The starting design was a nanobody of 118 residues, modelled with its third complementarity-determining loop (CDR3) lying along an exposed strand of the pyrroloquinoline quinone biosynthesis peptide chaperone PqqD from Myxococcia. Every structure and every verdict on binding described here came from computation, and none from measurement.

Target sequence: MGCATVRPRHDRALLEGRSVSDDARRPVLARRARLRWDAARSRHVVVVPEGVLALTEEGAEITALLDGQRSLRAVIDAVAGAHPEAPRELVEADVREFVQRLVERGYVTLEAP

Starting nanobody: EVQLVESGGGLVQPGGSLRLSCTASGMINIPNIMGWYRQAPGNQRELAATISSDGTINYADSVKGRFTISRDKNTVYLQMNSLKPEDTAVYYCHLQLFVHKGYTEHYWGQGTQVTVSS

This is the structural model for those sequences.
């Protein structure tokens, strides 16, 4: 039985295309944002006209993969593959949360497949 | 997106007072620090005063007792009393947002000139 309860607005539809579509989209830094190396502070930053995002090493690893050429799933797989010592579920959750924050803040856009 | 709008600078006599204000547009209900940095010609930008969203305040030694920072939500004020010629500088509003463990956001105002001269 899998019938999605239509209780609200197809929350059960998480098994439908919405969840899959999110993973298939290609995250990319917004046009106004640029990834740069800050030599003075030995860290990567994202520069925008109004400010700077100071990245941790983990944040920089993820951000470097946000080039619009790979899906969110591929980004997750790449980060998880680079960290085989970490539980994959935790890596996946961290990457999703990080990318989601950048999208919510307007520094990353999700492009269609 | 987030913008900082500063006001309140100007020319004032030694011993005078000025009040700076800065409002962050797009204010967010997340941990943050707002404050003021200043830069005199030929010098590095230095901290003057900060106030966090939890109310914690910090002052540079050079301004303690003369400057008072206060905050009303997304607007920060710097009351500058007993001004001295060495307080002459461009004052920059600064916002640091603790958005995520993977990064922090830093925003700067365009700066407002404070000149203390007779």
């Amino acid at each position: 039985m899998g019938c999605a309860t239509v209780r609200p607005r197809h929350d059960r539809a998480l098994l439908e295309g919405r969840s899959v579509s999110d993973d298939a989209r290609r995250p990319v830094l917004a046009r106004r944002a640029r990834l740069r190396w800050d030599a003075a502070r030995s860290r990567h930053v994202v520069v925008v006209p109004e400010g700077v995002l100071a990245l941790t090493e983990e944040g920089a690893e993820i951000t470097a993969l946000l080039d619009g050429q790979r899906s969110l799933r591929a980004v997750i797989d790449a980060v998880a593959g680079a960290h085989p010592e970490a539980p994959r579920e935790l890596v996946e959750a961290d990457v999703r949360e990080f990318v989601q924050r950048l999208v919510e803040r307007g520094y990353v856009t999700l492009e269609a497949p | 997106e987030v913008q900082l709008v500063e006001s309140g600078g100007g020319l004032v006599q030694p011993g005078g007072s000025l009040r700076l204000s800065c409002t962050a547009s797009g204010m967010i209900n997340i941990p943050n620090i707002m404050g003021w940095y200043r830069q005199a010609p030929g010098n590095q930008r230095e901290l003057a005063a900060t106030i966090s969203s939890d109310g914690t305040i910090n002052y540079a030694d050079s301004v303690k007792g003369r400057f008072t920072i206060s905050r009303d939500k997304n607007t920060v004020y710097l009351q500058m009393n007993s001004l001295k010629p060495e307080d002459t500088a461009v004052y920059y509003c600064h916002l640091q947002l603790f958005v995520h463990k993977g990064y922090t956001e830093h925003y700067w105002g365009q700066g407002t000139q404070v000149t203390v001269s007779s």

Residues are numbered sequentially along each chain, without an antibody numbering scheme. The binder's Gly102, Thr104 and His106 made backbone hydrogen bonds to the target's Thr56, Ala54 and Val52, respectively, in the alternating pattern of paired β-strands. The binder's Tyr103 lay among the target's Leu53, Leu55, Phe98 and Leu102, while its Val99 and His100 rested against a helix. Salt bridges joined the binder's Lys101 to the target's Asp94, and the binder's Glu105 to the target's Arg105. All mutations were made in the binder, and each candidate was built on, and compared with, the best design so far, called the incumbent.

Our calculations indicated that the first candidate, T104L+Y107F, disfavored complex formation. The binder's Tyr107 had lain against the target's Glu50 and Gly51 and hydrogen-bonded to the target's own Tyr107. Phenylalanine lacks the hydroxyl for such a bond, and leucine replaced a threonine in the paired strand. No reliable pose emerged, and neither mutation could be blamed separately.

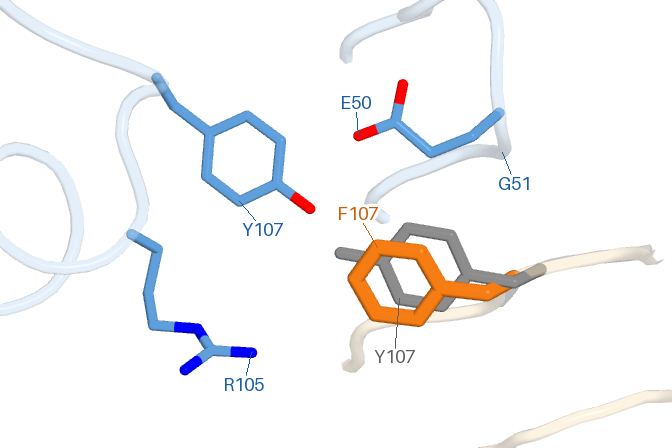
Y107F beside the target's Glu50, Gly51, Arg105 and Tyr107, with the old side chain in gray, the new one in orange and target residues in blue. Each close-up shows one of several predicted models, with close polar atoms joined by dashes; a bond that most other predictions lack is treated as absent in the text.

With G102I, the target was predicted to be held more weakly. Glycine had made hydrogen bonds to the target's Thr56 through its backbone, whereas the isoleucine variant could not be placed with confidence. Isoleucine branches at the β-carbon, and bulk so near the main chain may have crowded those bonds.

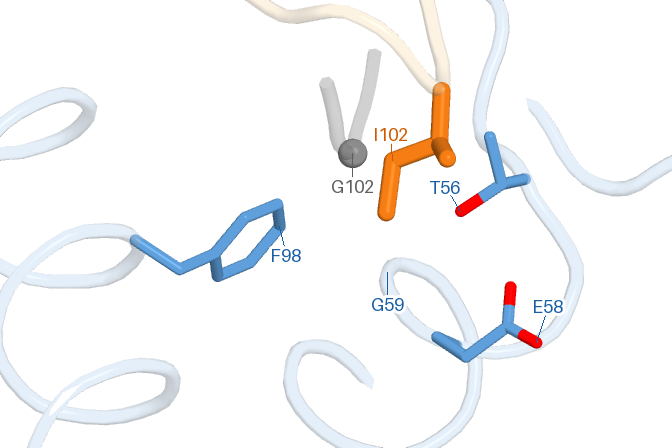
G102I laid onto the earlier design's pose, with the target's Thr56, Glu58, Gly59 and Phe98.

For T104S, the computed verdict was destabilizing for binding, and the pose became uncertain. Threonine's contact with the target's Ala54 had been a backbone bond, which serine could also make. Threonine favors an extended conformation more strongly, however, so its extra methyl group may have helped shape the strand.

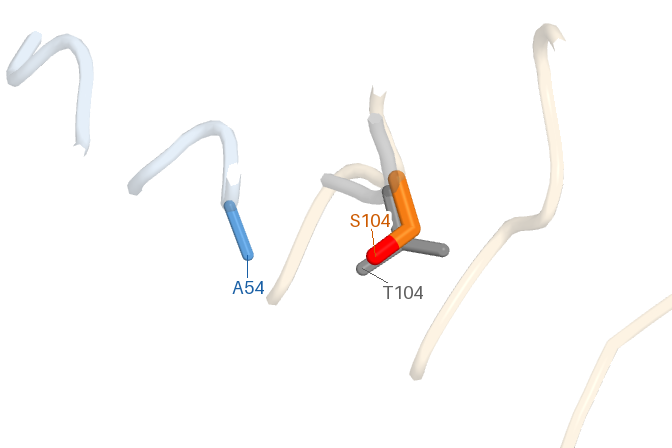
T104S opposite the target's Ala54.

The calculations indicated that V99L+Y107W disfavored association. The binder's Val99 had rested against the target's Arg101 and Arg105, whose long side chains offer some nonpolar surface. Both mutations added bulk, and tryptophan also removed the tyrosine hydroxyl, but without a dependable pose their effects could not be traced.

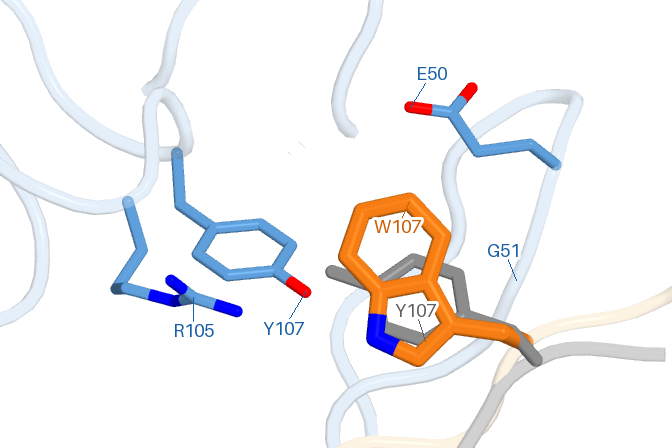
Y107W near the target's Glu50, Gly51, Arg105 and Tyr107.

Adopting V99I+Y107E was expected to loosen the hold on the target. Isoleucine enlarged the side chain beside the two arginines, and glutamate put a negative charge where tyrosine had touched the target's Glu50. Repulsion was plausible, though the model settled on no pose that could show it.

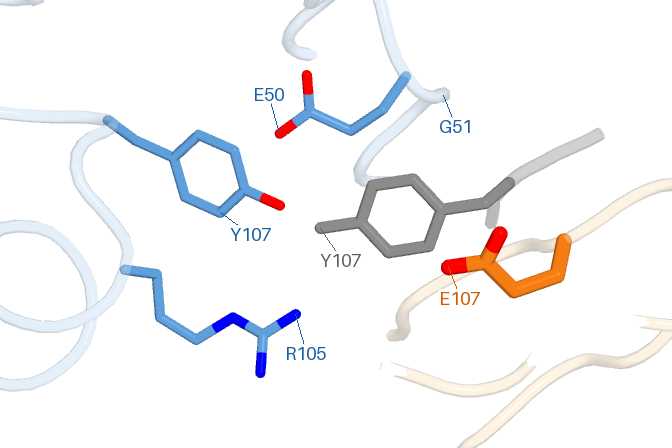
Y107E with the target's Glu50, Gly51, Arg105 and Tyr107.

The pair Y103F+Y107L was predicted to stabilize binding, and it became the incumbent. Phenylalanine kept contact with the target's Leu53, Phe98 and Leu102 and exchanged Leu55 for Arg101; a ring without a hydroxyl may have suited this largely nonpolar site. Leucine still touched the target's Glu50 but gave up Gly51 and the hydrogen bond to the target's Tyr107. Next to it, the binder's framework residue Trp108 gained a backbone hydrogen bond with Glu50, extending the pairing. The credit belonged to the two mutations jointly.

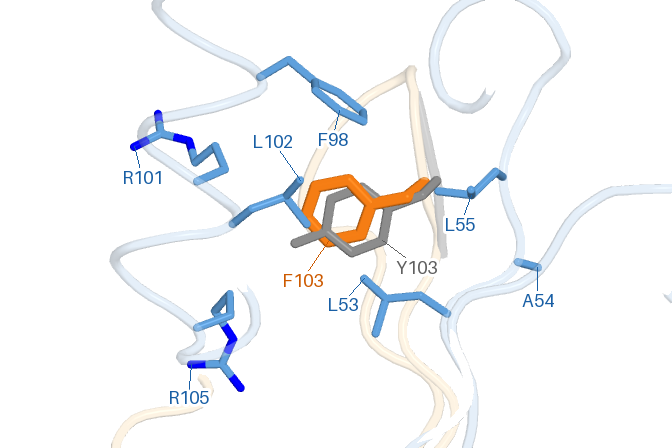
Y103F among the target's Leu53, Leu55, Phe98, Arg101 and Leu102.

By our calculations, V99I+F103Y strongly disfavored the complex. It returned a hydroxyl to the nonpolar site and enlarged the valine lying on the target's arginines, and no convincing pose remained. The result was consistent with a preference for Phe103 in the binder, although V99I could also have been responsible.

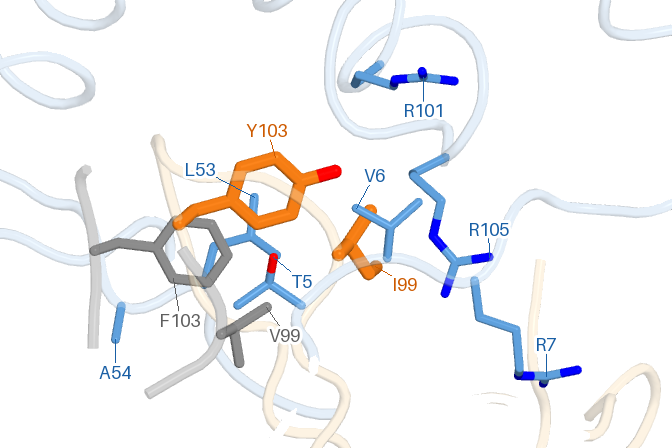
V99I and F103Y, with target residues including Leu53, Ala54, Arg101 and Arg105.

With H100N+G102I, the predicted hold on the target was much weaker. The binder's His100 had lain against the target's Glu97, Phe98 and Arg101, and asparagine offered less surface to cover them. Isoleucine at 102 had already fared poorly alone, so the loss of a well-defined pose said little about asparagine itself.

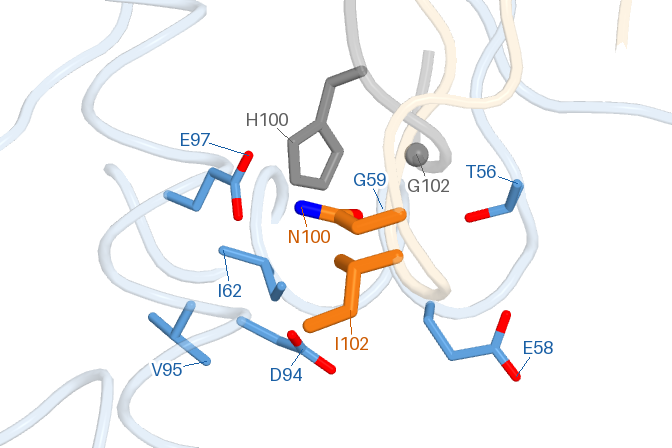
H100N and G102I near the target's Thr56, Glu58, Gly59, Ile62, Asp94 and Glu97.

The computed verdict on P31E+G102M was stabilizing, and this candidate became the incumbent. Methionine preserved glycine's hydrogen bonds to the target's Thr56 and added packing against Glu58, Gly59, Ile62, Asp94 and Phe98, on the target's helices. Unlike isoleucine, it is unbranched and flexible, which probably let it reach this space without crowding the backbone. Position 31, in CDR1, made no lasting contact as either proline or glutamate. The contacts therefore pointed to methionine, but the two mutations were never separated.

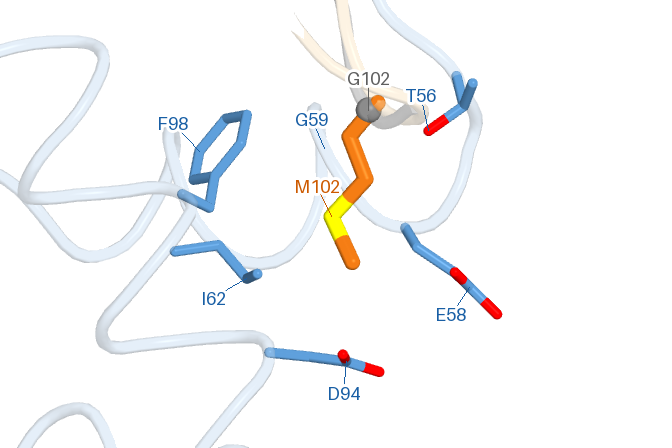
G102M with the target's Thr56, Glu58, Gly59, Ile62, Asp94 and Phe98.

Calculation indicated that H100S+E105Y strongly disfavored complex formation, leaving no trustworthy pose. Besides its salt bridge to the target's Arg105, the binder's Glu105 had hydrogen-bonded to the target's Tyr107 and packed against that residue and Leu53. Tyrosine could not supply the charge, and serine lacked the histidine ring that had covered the helix. Either loss might have mattered.

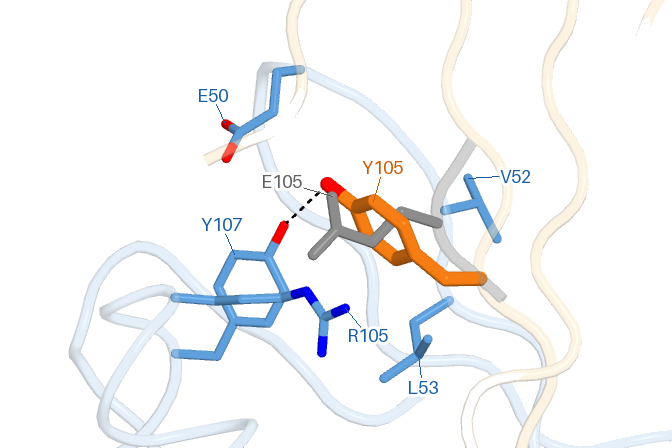
E105Y beside the target's Glu50, Val52, Leu53, Arg105 and Tyr107.

Had F103L+E105D been adopted, the target would have been held far more weakly, according to the prediction. Leucine kept the nonpolar character of the binder's Phe103 but not its flat ring, while aspartate kept the charge of Glu105 but shortened its reach toward the target's Arg105 and Tyr107. The pose was again unresolved, suggesting that shape or length mattered at one or both positions.

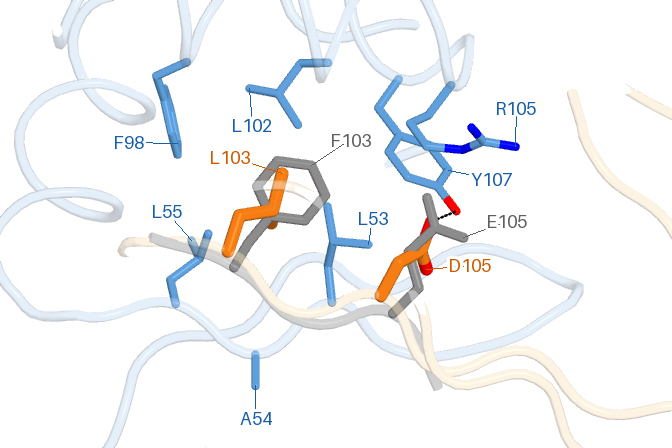
F103L and E105D with the target's Leu53, Leu55, Phe98, Leu102, Arg105 and Tyr107.

On this incumbent, T104S was computed to be destabilizing. Serine retained the backbone bond to the target's Ala54, and the binder's Phe103 even gained contact with the target's Leu55. The contacts thus did not explain the decline, though a weaker preference for the strand conformation remained a possible cause.

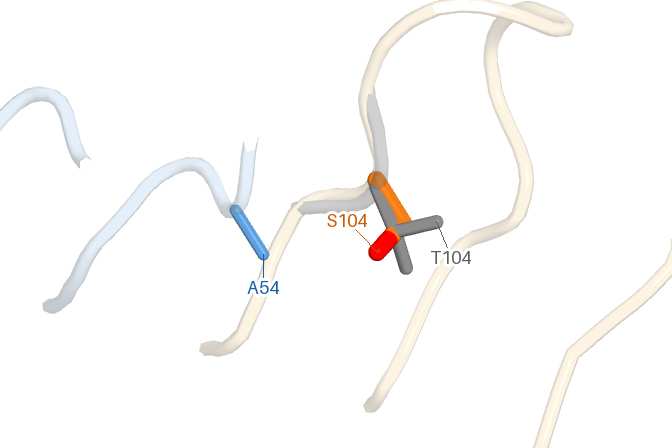
T104S and the target's Ala54.

Our calculations indicated that V99I+L107Y strongly disfavored the complex. Isoleucine touched the same two target arginines as valine had. Tyrosine lay against the target's Glu50 and regained Gly51, but the backbone bond between the binder's Trp108 and Glu50 disappeared. That bond had arrived with leucine and now left with it, suggesting that Leu107 helped the end of the strand to pair. A cost from V99I could not be excluded.

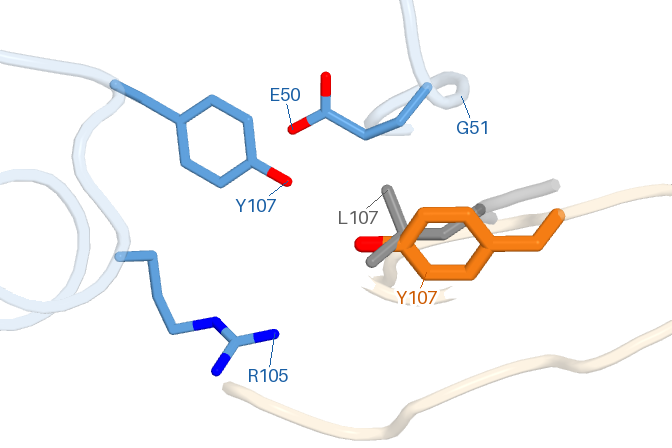
L107Y near the target's Glu50, Gly51, Arg105 and Tyr107.

With Q96E, the target was predicted to be held more tightly, and the mutation was carried forward. Neither glutamine nor glutamate at this position, near the start of CDR3, made a persistent contact with the target. The added charge might have influenced the loop's conformation or complemented the target's arginines from a distance, but the contacts offered no explanation.

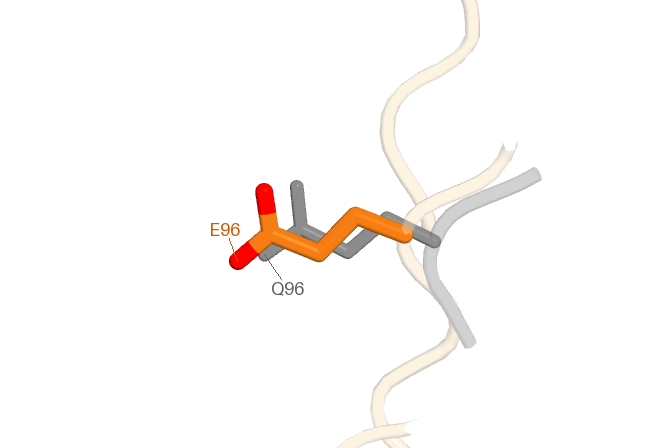
Q96E, with no target residue close enough to be drawn.

For I30S+T104S, the computed verdict was roughly neutral, and the incumbent stayed. Position 30, in CDR1, had no steady contact before or after, and Ser104 kept the backbone bond to the target's Ala54. Since T104S alone had been unfavorable, its cost may have been offset by I30S or lessened now that the binder carried Glu96.

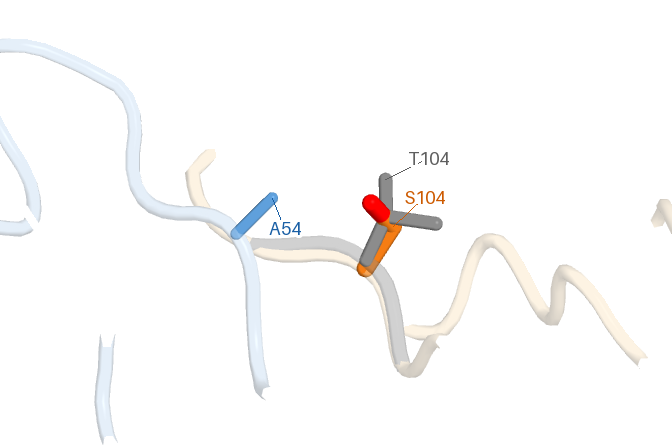
T104S across from the target's Ala54.

The calculations indicated that F103M+T104F strongly disfavored association. Methionine replaced the rigid ring that had lain among the target's Leu53, Phe98, Arg101 and Leu102, and phenylalanine put a large side chain opposite the target's Ala54. With two adjacent strand residues altered and no credible pose, the loss could not be apportioned.

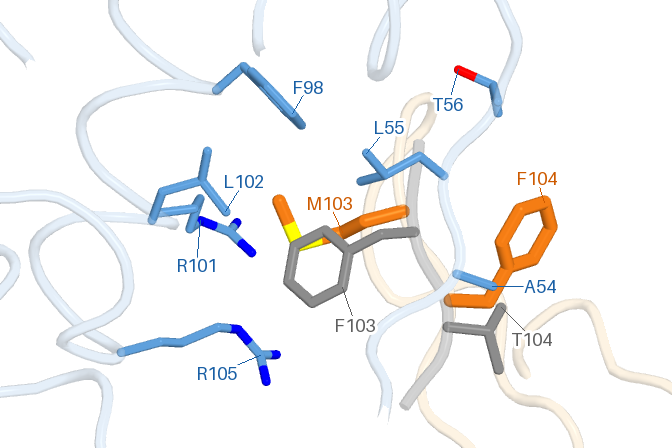
F103M and T104F with the target's Ala54, Leu55, Thr56, Phe98, Arg101 and Leu102.

Adopting I33T+T104S was expected to weaken the hold on the target greatly. Ser104 still bonded to the target's Ala54, and position 33, in CDR1, made no stable contact in either form, so the interface did not account for the result. The contrast with I30S+T104S hinted that the binder's Ile33 supported the nanobody's own structure.

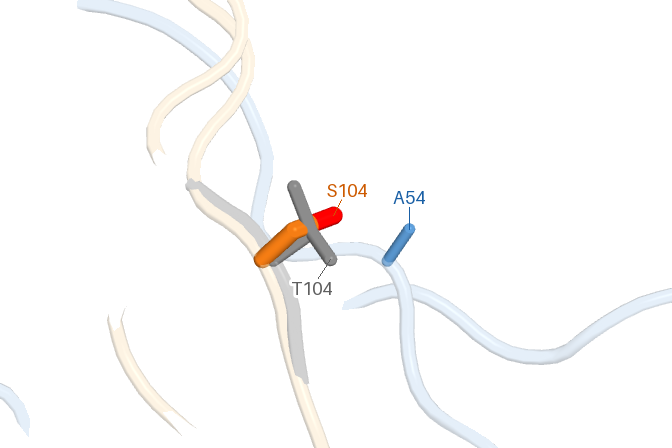
T104S beside the target's Ala54.

The pair M27I+L107N was predicted to be destabilizing. Position 27, in CDR1, had no regular contact with the target before or after. Asparagine replaced leucine's packing against the target's Glu50 with a hydrogen bond to that residue's backbone. Such a bond competes with water and may have been a poor exchange, although M27I might have contributed indirectly.

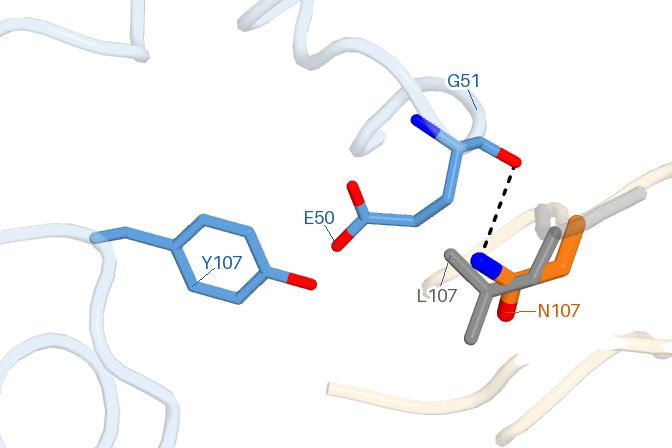
L107N with the target's Glu50, Gly51 and Tyr107.

Our calculations indicated that T104F strongly disfavored complex formation. Threonine had paired with the target's Ala54, whereas the phenylalanine variant had no reliable pose. This mutation could therefore have accounted for the outcome of F103M+T104F by itself. Taken with the leucine and serine candidates, it suggested that a compact, β-branched residue best suited this part of the strand.

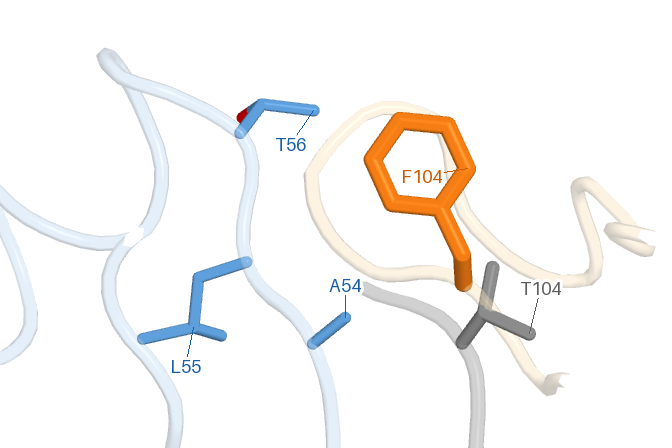
T104F near the target's Ala54, Leu55 and Thr56.

The best design overall was the incumbent carrying P31E+Q96E+G102M+Y103F+Y107L. It was predicted to bind far better than the starting nanobody, although confidence in its modelled interface was only moderate.

Final nanobody: EVQLVESGGGLVQPGGSLRLSCTASGMINIENIMGWYRQAPGNQRELAATISSDGTINYADSVKGRFTISRDKNTVYLQMNSLKPEDTAVYYCHLELFVHKMFTEHLWGQGTQVTVSS

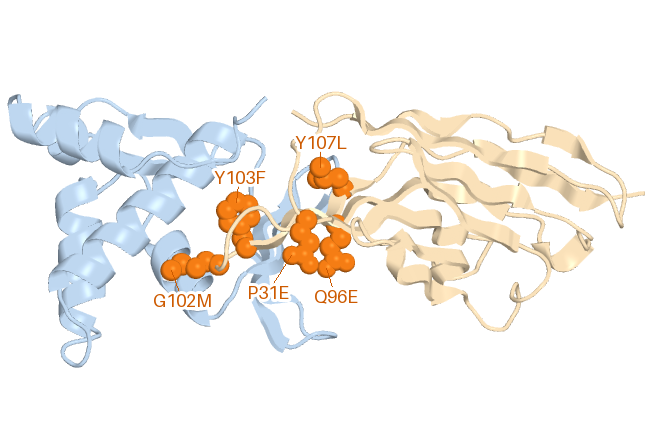
The whole final complex, with the target in pale blue, the binder in pale orange and the side chains that differ from the start as orange spheres.

For this target, the predictions favored an extended CDR3 whose positions 102, 104, 106 and 108 paired through the backbone with the target's Thr56, Ala54, Val52 and Glu50. Along that strand, the preferred binder side chains were a long, unbranched methionine at 102 to reach the helices, a nonpolar phenylalanine ring at 103, a compact threonine at 104 and a leucine at 107. Of these, only threonine's advantage was shown by single mutations. The best design also kept Val99 and His100 against the helix, Lys101 facing the target's Asp94, and a full-length glutamate at 105 facing the target's Arg105 and Tyr107. Away from the contacts, glutamate was favored at 96 and accompanied a predicted gain at 31.

The predictions argued most directly against isoleucine at 102, phenylalanine at 104 and, in most settings, serine at 104. Less certainly, because these came in pairs, they discouraged enlarging Val99, shrinking His100, removing the ring at 103, shortening or neutralizing Glu105, placing aromatic or polar residues at 107, and replacing Ile33 with threonine.